# A minibinder for a bacterial VapC family toxin

A surface built from helices, loops and a short strand asks several things of a partner at once. Nonpolar side chains offer area to bury, while backbone groups and charges need compensation for any water they lose. The site considered here, on a bacterial VapC family toxin from a type II toxin-antitoxin system, poses this problem to a 73-residue minibinder.

Target sequence: MLDIDDEARTLAEKIISNKGMPEEFPEDALHIAVAAVNGIEVIITWNIGHLNNPFTRKKIRQIVENQGYACPEICSPDELLEVKK

Starting binder: SLIRILIERIVVNGKGPSIRAREMTVSPDQLESVVEEMREQHRRVRRAIKGFSPEELRRASRAFGPDFIDVNQ

Computed backbone of the complex, before any changes:
Amino acid sequence: MLDIDDEARTLAEKIISNKGMPEEFPEDALHIAVAAVNGIEVIITWNIGHLNNPFTRKKIRQIVENQGYACPEICSPDELLEVKK
Amino acid sequence: SLIRILIERIVVNGKGPSIRAREMTVSPDQLESVVEEMREQHRRVRRAIKGFSPEELRRASRAFGPDFIDVNQ
């Protein structure tokens, strides 16, 4: 279980304020921020629909990397096993 | 060759479904079993929400995204 600290909250706010993610999805921004701060390499989630846009993913990566963190990869369970869609 | 991953899990409780995050450290060989566990949990959530009102479904759709909840789109 990962802790949510001030560092992660600050990064999540940057993701939203720089329009990497809509304000309606603060929980998703927080999960990305927690993963980045803690050095997580991959986020696996069924909740990928609003992130299934390469420009959105690119913008999030730019924001996270500009703050000095490696951006985790975000994928669905099916993508992880190369399952055909 | 271990990979630190964050798994978003769906939990259904008295207030309805919510998303929980869990960190795991796994080898590539363990990824298949992680995916199968996530698929089974996904099936359980879909069964649990079949009786939800339109308002409950809308709230869940915002939490889980359209690909998970709205089978008619």

All structures and outcomes are computed predictions, with no confirmation by experiment. Each step makes substitutions in the current lead, the best binder so far, which at first is the starting design.

Step 1. R39K/H42W alters two residues in the binder's first helix. Their original contacts are unknown, because the starting design cannot be placed reliably on the target. Per the model, the pair probably does not alter affinity. In the variant, both residues rest against target W46 and K39 forms a salt bridge with target D78, but these plausible contacts bring no clear advantage, and the starting design stays.

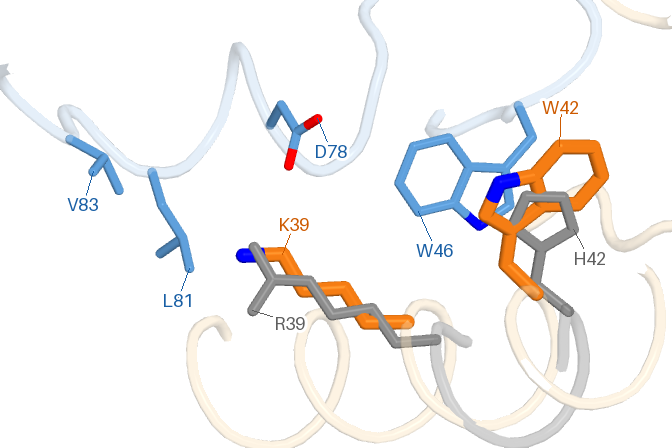
R39K/H42W near target W46 and D78, with old side chains in gray, new ones in orange and target residues in blue. The close-ups each come from a single predicted structure, whose polar contacts are dashed; the description keeps to bonds found in a majority of the models.

Step 2. I7T/E8Y changes neighbors in the binder's first strand, again with no known contacts. The variant is predicted to bind the target worse. It also lacks a dependable binding mode, so contacts cannot explain the decline.

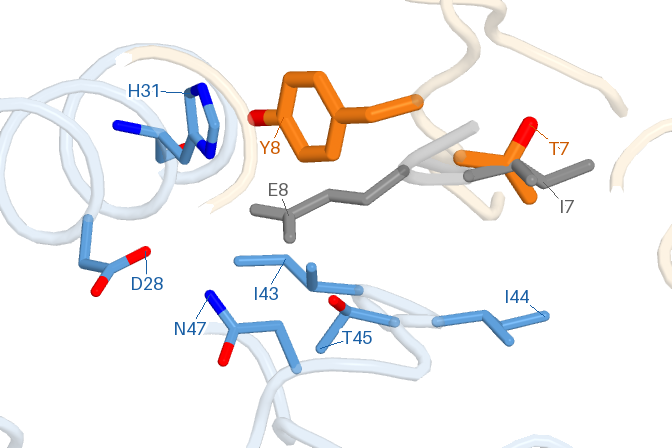
I7T/E8Y with target H31, I43, I44 and T45.

Step 3. A21L enlarges a residue in the binder's second strand that has no established partner. By the model's reckoning, the variant is a stronger binder than the current lead. The complex now has a defined arrangement, with L21 against target H31. Leucine plausibly reaches a ring that alanine is too short to cover. A21L is carried forward.

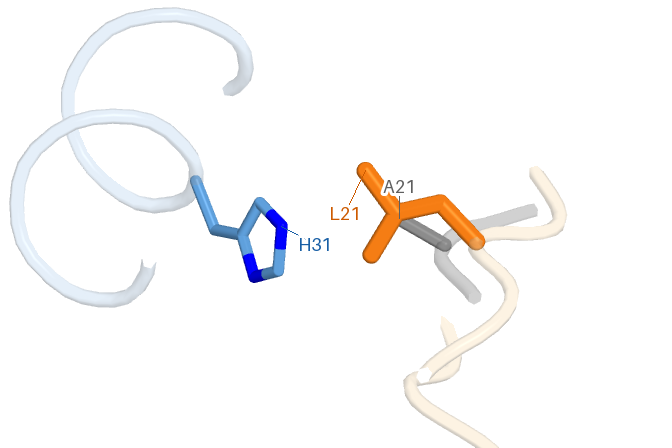
A21L beside target H31.

Step 4. M38G removes a first-helix side chain that lies against target I44 and P77, at a position whose backbone hydrogen-bonds to target W46. The substitution is predicted to be affinity-reducing. The variant can no longer be placed with confidence, perhaps because glycine both gives up nonpolar contact and loosens the helix.

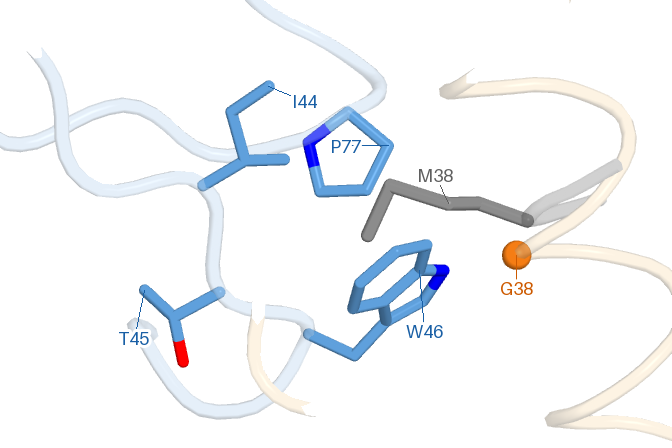
M38G with target I44, W46 and P77.

Step 5. L21F puts an aromatic ring in place of the leucine touching target H31. The model's call is that binding is flat. F21 reaches target H31 and T45. Binder E8 trades its hydrogen bond to target H31 for bonds to the backbone of target W46 and N47, and binder M38 loses its bond to W46. Gains and losses may cancel, and leucine stays.

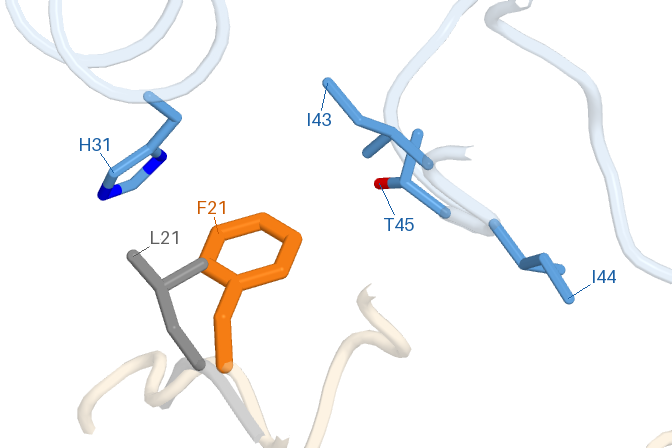
L21F with target H31 and T45.

Step 6. M38K replaces the methionine that meets target I44 and P77 with a charged chain of similar length. Per the model, it probably lowers affinity sharply. No reliable complex emerges. Together with the glycine result, this suggests that the position needs nonpolar bulk, and that burying a charge costs more than leaving a gap.

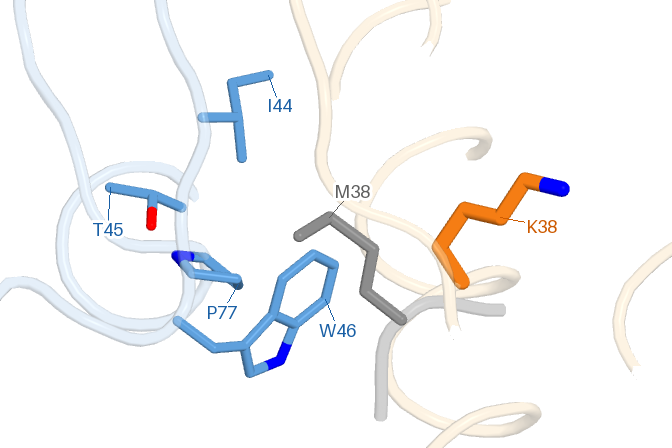
M38K with target I44, W46 and P77.

Step 7. R4L changes a first-strand arginine that hydrogen-bonds to the backbone of target N38, leans on target I40 and pairs through its main chain with target E41 and V42. The variant is expected to bind the target far worse. Its placement becomes uncertain. Leucine cannot donate a side-chain hydrogen bond, and that bond may help anchor this end of the strand.

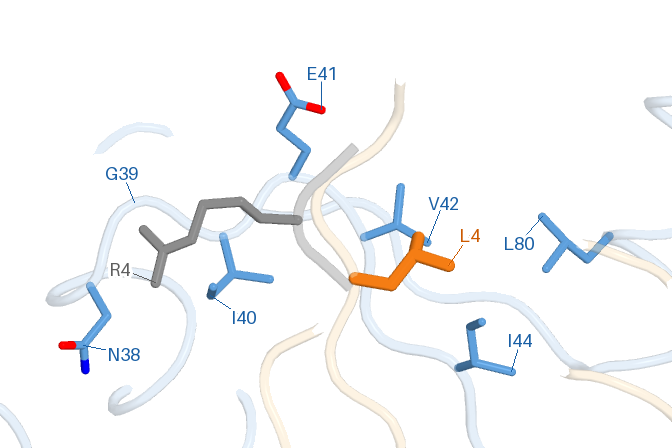
R4L with target N38, I40, E41 and V42.

Step 8. I5V trims one carbon from a first-strand residue in contact with target I44. By the model's reckoning, the variant is about as good a binder as the current lead. Valine keeps the contact and has the same strand-favoring branched shape, which probably explains the tolerance. The lead is unchanged.

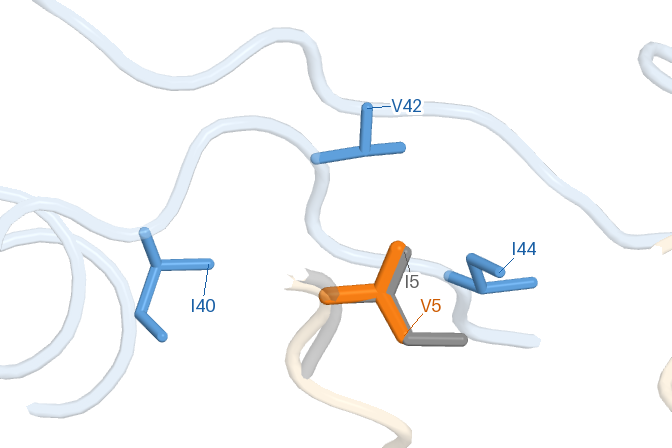
I5V with target I40, V42 and I44.

Step 9. L31A shortens a first-helix leucine that only grazes target L80 and L81. The computed effect is affinity-reducing, and the binding mode becomes unclear. So light a contact hardly explains the loss, although leucine might also support the binder's own fold.

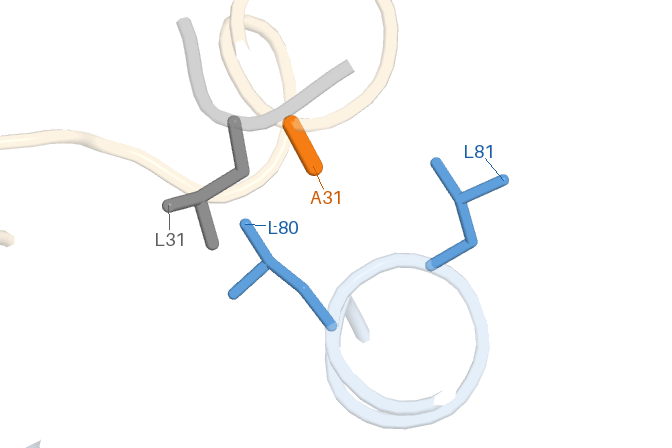
L31A near target L80 and L81.

Step 10. I10P/V35A changes a first-strand isoleucine with no consistent target contact and a first-helix valine resting on target P77 and L81. The prediction is that binding is up. P10 meets target W46, and A35 touches target L80 as well as P77 and L81. Binder I5 gains contact with target V42, and binder E36 with target L81. Alanine may let the helix settle closer while proline covers part of the tryptophan, but neither effect is isolated. Both substitutions join the lead.

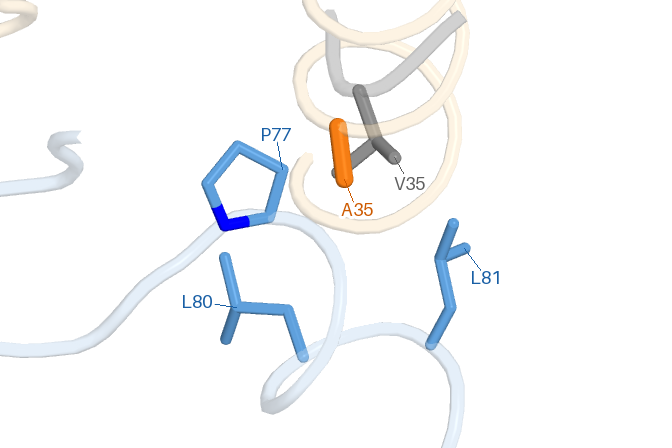
V35A with target P77, L80 and L81.

Step 11. E8L replaces a first-strand glutamate that both touches and hydrogen-bonds to target H31 and T45, and whose backbone pairs with target I44. Per the model, it probably boosts affinity greatly. L8 keeps the backbone pairing and nestles among target H31, I43 and T45. Binder D67 gains a hydrogen bond to the backbone of target G49 and binder F68 reaches target W46, although binder I5 loses its packing with target V42. Burying leucine here likely pays better than stripping water from a carboxylate, even one that finds hydrogen bonds. E8L is carried forward.

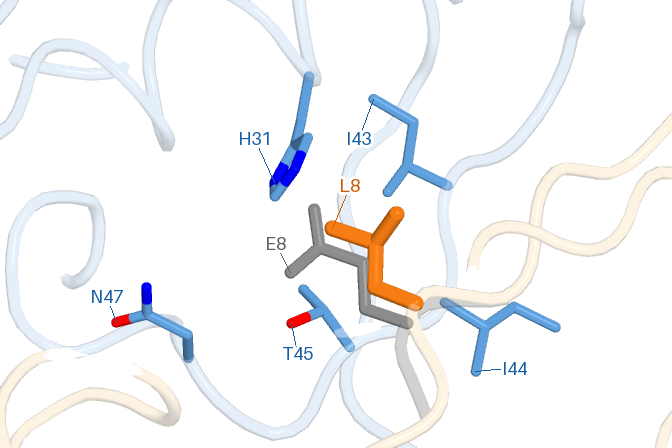
E8L with target H31, I43, I44 and T45.

Step 12. H42L exchanges the first-helix histidine lying against target W46 for an aliphatic residue. The variant probably binds worse, according to the model. L42 still touches W46, and binder I5 regains target V42, so no lost contact accounts for the result. Histidine's flat, polar ring may simply suit the indole better.

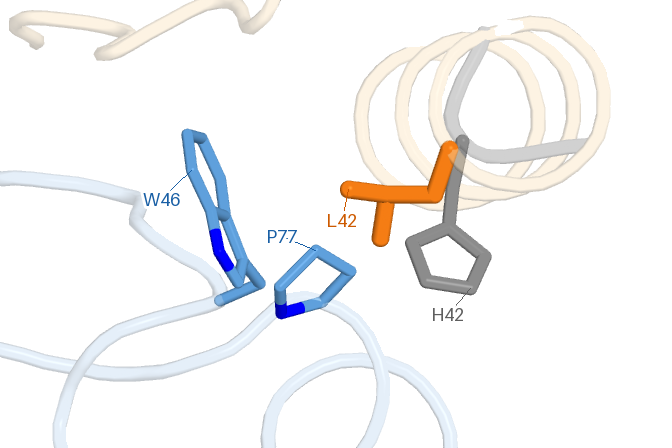
H42L with target W46 and P77.

Step 13. R4H/R39P replaces two binder arginines. R4 bonds to the backbone of target N38, while R39 lies along target W46 and forms a salt bridge with target D78. By the model's reckoning, the variant is a much weaker binder than the current lead. The binder shifts position. H4 keeps its backbone pairing and contact with target I40 but loses the N38 bond, P39 loses the salt bridge and only brushes W46, and binder E32 parts from target L81. Either substitution could be responsible.

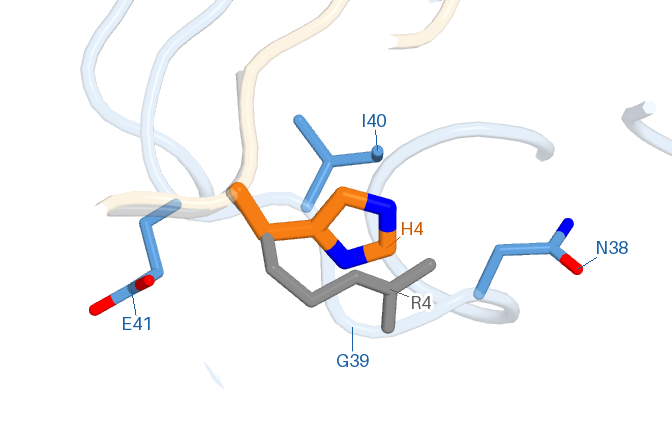
R4H with target N38, I40 and E41.

Step 14. V71A shrinks a binder loop residue that touches target W46. It is modelled as an affinity-neutral change. A71 leaves the tryptophan and just skims target D78. The lost contact seems dispensable, perhaps because several other binder residues surround W46. The lead keeps valine.

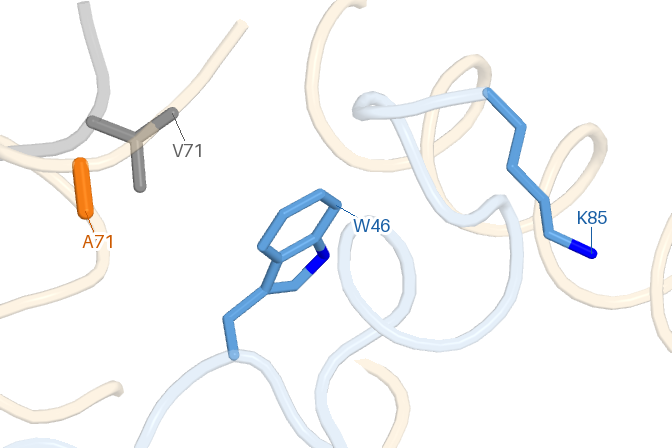
V71A near target W46 and K85.

Step 15. L8R puts a positive charge where leucine sits among target H31, I43 and T45. The model's call is that binding is steeply down. R8 forms a salt bridge with target D28 and keeps the backbone pairing, while binder I5 and L6 gain contacts with target V42 and H31, respectively. However, the I43 contact disappears, and binder P10 leaves target W46. Since both glutamate and arginine trail leucine by far, nonpolar fit appears to be worth more here than polar bonds.

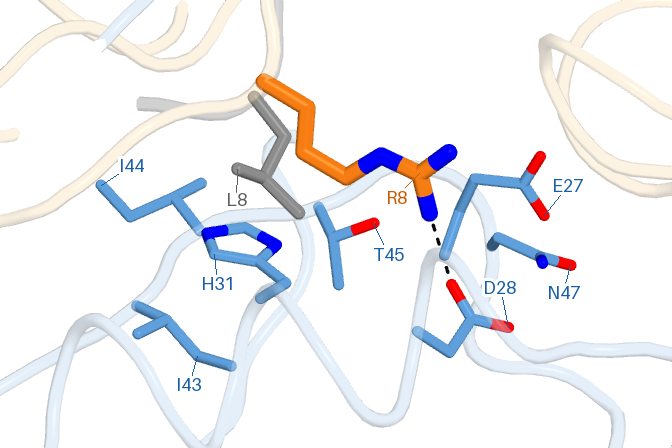
L8R with target D28, H31, I43 and T45.

Step 16. R39P, now alone, replaces the arginine that engages target W46 and D78. Per the model, it probably lowers affinity by a wide margin. P39 touches W46, as binder M38 now does, but the salt bridge is gone and binder E32 loses target L81. Proline probably also distorts the helix, having no amide hydrogen to donate. This substitution could account for step 13 by itself, leaving the effect of R4H unresolved.

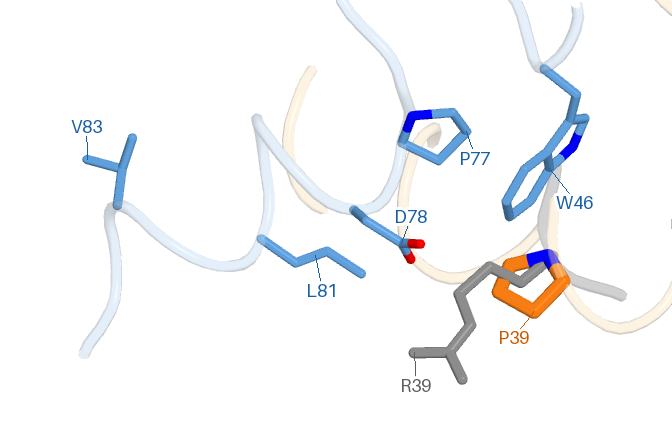
R39P with target W46, D78 and L81.

Step 17. G65S adds a side chain to a binder loop glycine in faint contact with target N47. The variant is predicted to bind worse. Serine both presses against N47 and hydrogen-bonds to it, so the contacts do not explain the loss. The loop may need a backbone conformation that glycine adopts more easily.

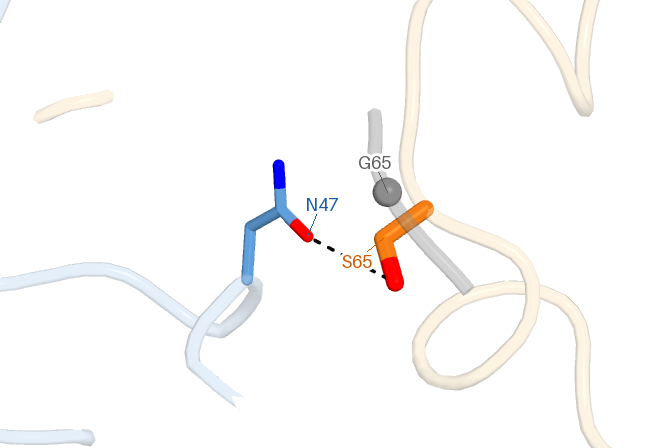
G65S beside target N47.

Step 18. I7V/D67G shortens a first-strand residue that grazes target I44 and removes the third-helix carboxylate bonded to the backbone of target G49. By the model's reckoning, the variant roughly matches the current lead. V7 still grazes I44, while G67 has no lasting target contact. The G49 bond therefore seems to contribute little, unless the two substitutions offset each other. Neither is kept.

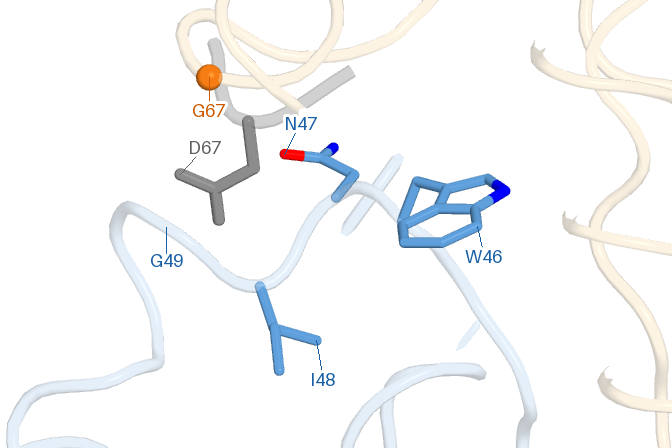
D67G near target N47, I48 and G49.

Step 19. I5M/E32Q changes a first-strand isoleucine now lightly touching target I40, V42 and I44, and a first-helix glutamate set against target L81. The pair is predicted to be affinity-neutral. M5 sits more firmly on V42 and I44, and Q32 retains L81. Binder I3 moves from target E41 to V42, and binder I7 closes on target I44. The extra packing brings no evident benefit, and the L81 contact seems not to require a charge. The lead stands.

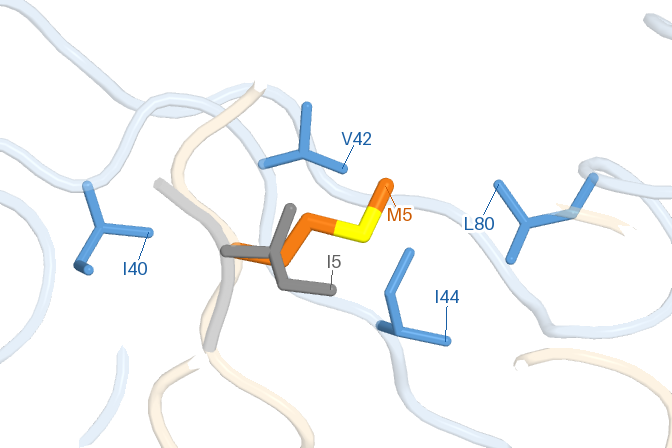
I5M with target I40, V42 and I44.

The best design overall is the lead from step 11, carrying E8L/I10P/A21L/V35A. It is predicted to bind far better than the start, with a confidently modelled interface.

Final binder: SLIRILILRPVVNGKGPSIRLREMTVSPDQLESVAEEMREQHRRVRRAIKGFSPEELRRASRAFGPDFIDVNQ

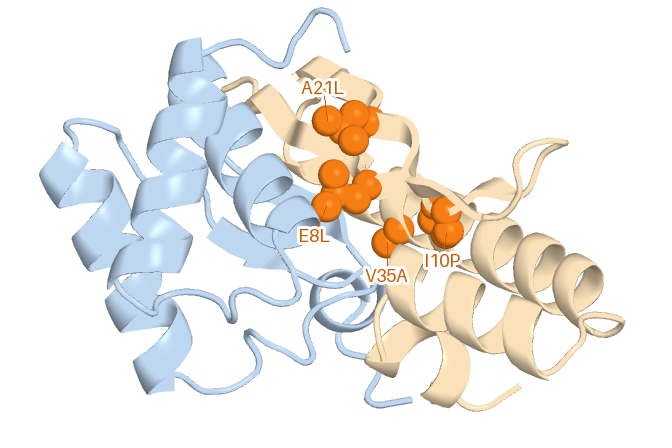
The final complex, with the target in pale blue, the binder in pale orange and side chains that differ from the start as orange spheres.

The predictions favor a binder whose first strand pairs, through the backbone of residues 4, 6 and 8, with target E41, V42 and I44. Leucine at binder position 8, covering target H31, I43 and T45, gives the clearest gain. Position 21 benefits from leucine or phenylalanine against target H31, and position 4 does best with arginine reaching the backbone of target N38.

On the binder's first helix, they favor methionine at 38 against target I44 and P77, histidine over leucine at 42 beside target W46, and a helix-compatible positive residue at 39 to meet target D78. A small alanine at 35, facing target P77, L80 and L81, is favored together with proline at strand position 10, which meets target W46.

In the binder, the predictions argue against charge at 8 or 38, glycine at 38, leucine at 4, proline at 39, alanine at 31 and serine at 65. Positions 5, 7, 32, 67 and 71 tolerate some change. Across this site, they favor well-fitted nonpolar contact around a paired strand, and an added hydrogen bond or salt bridge is no assurance of stronger predicted binding.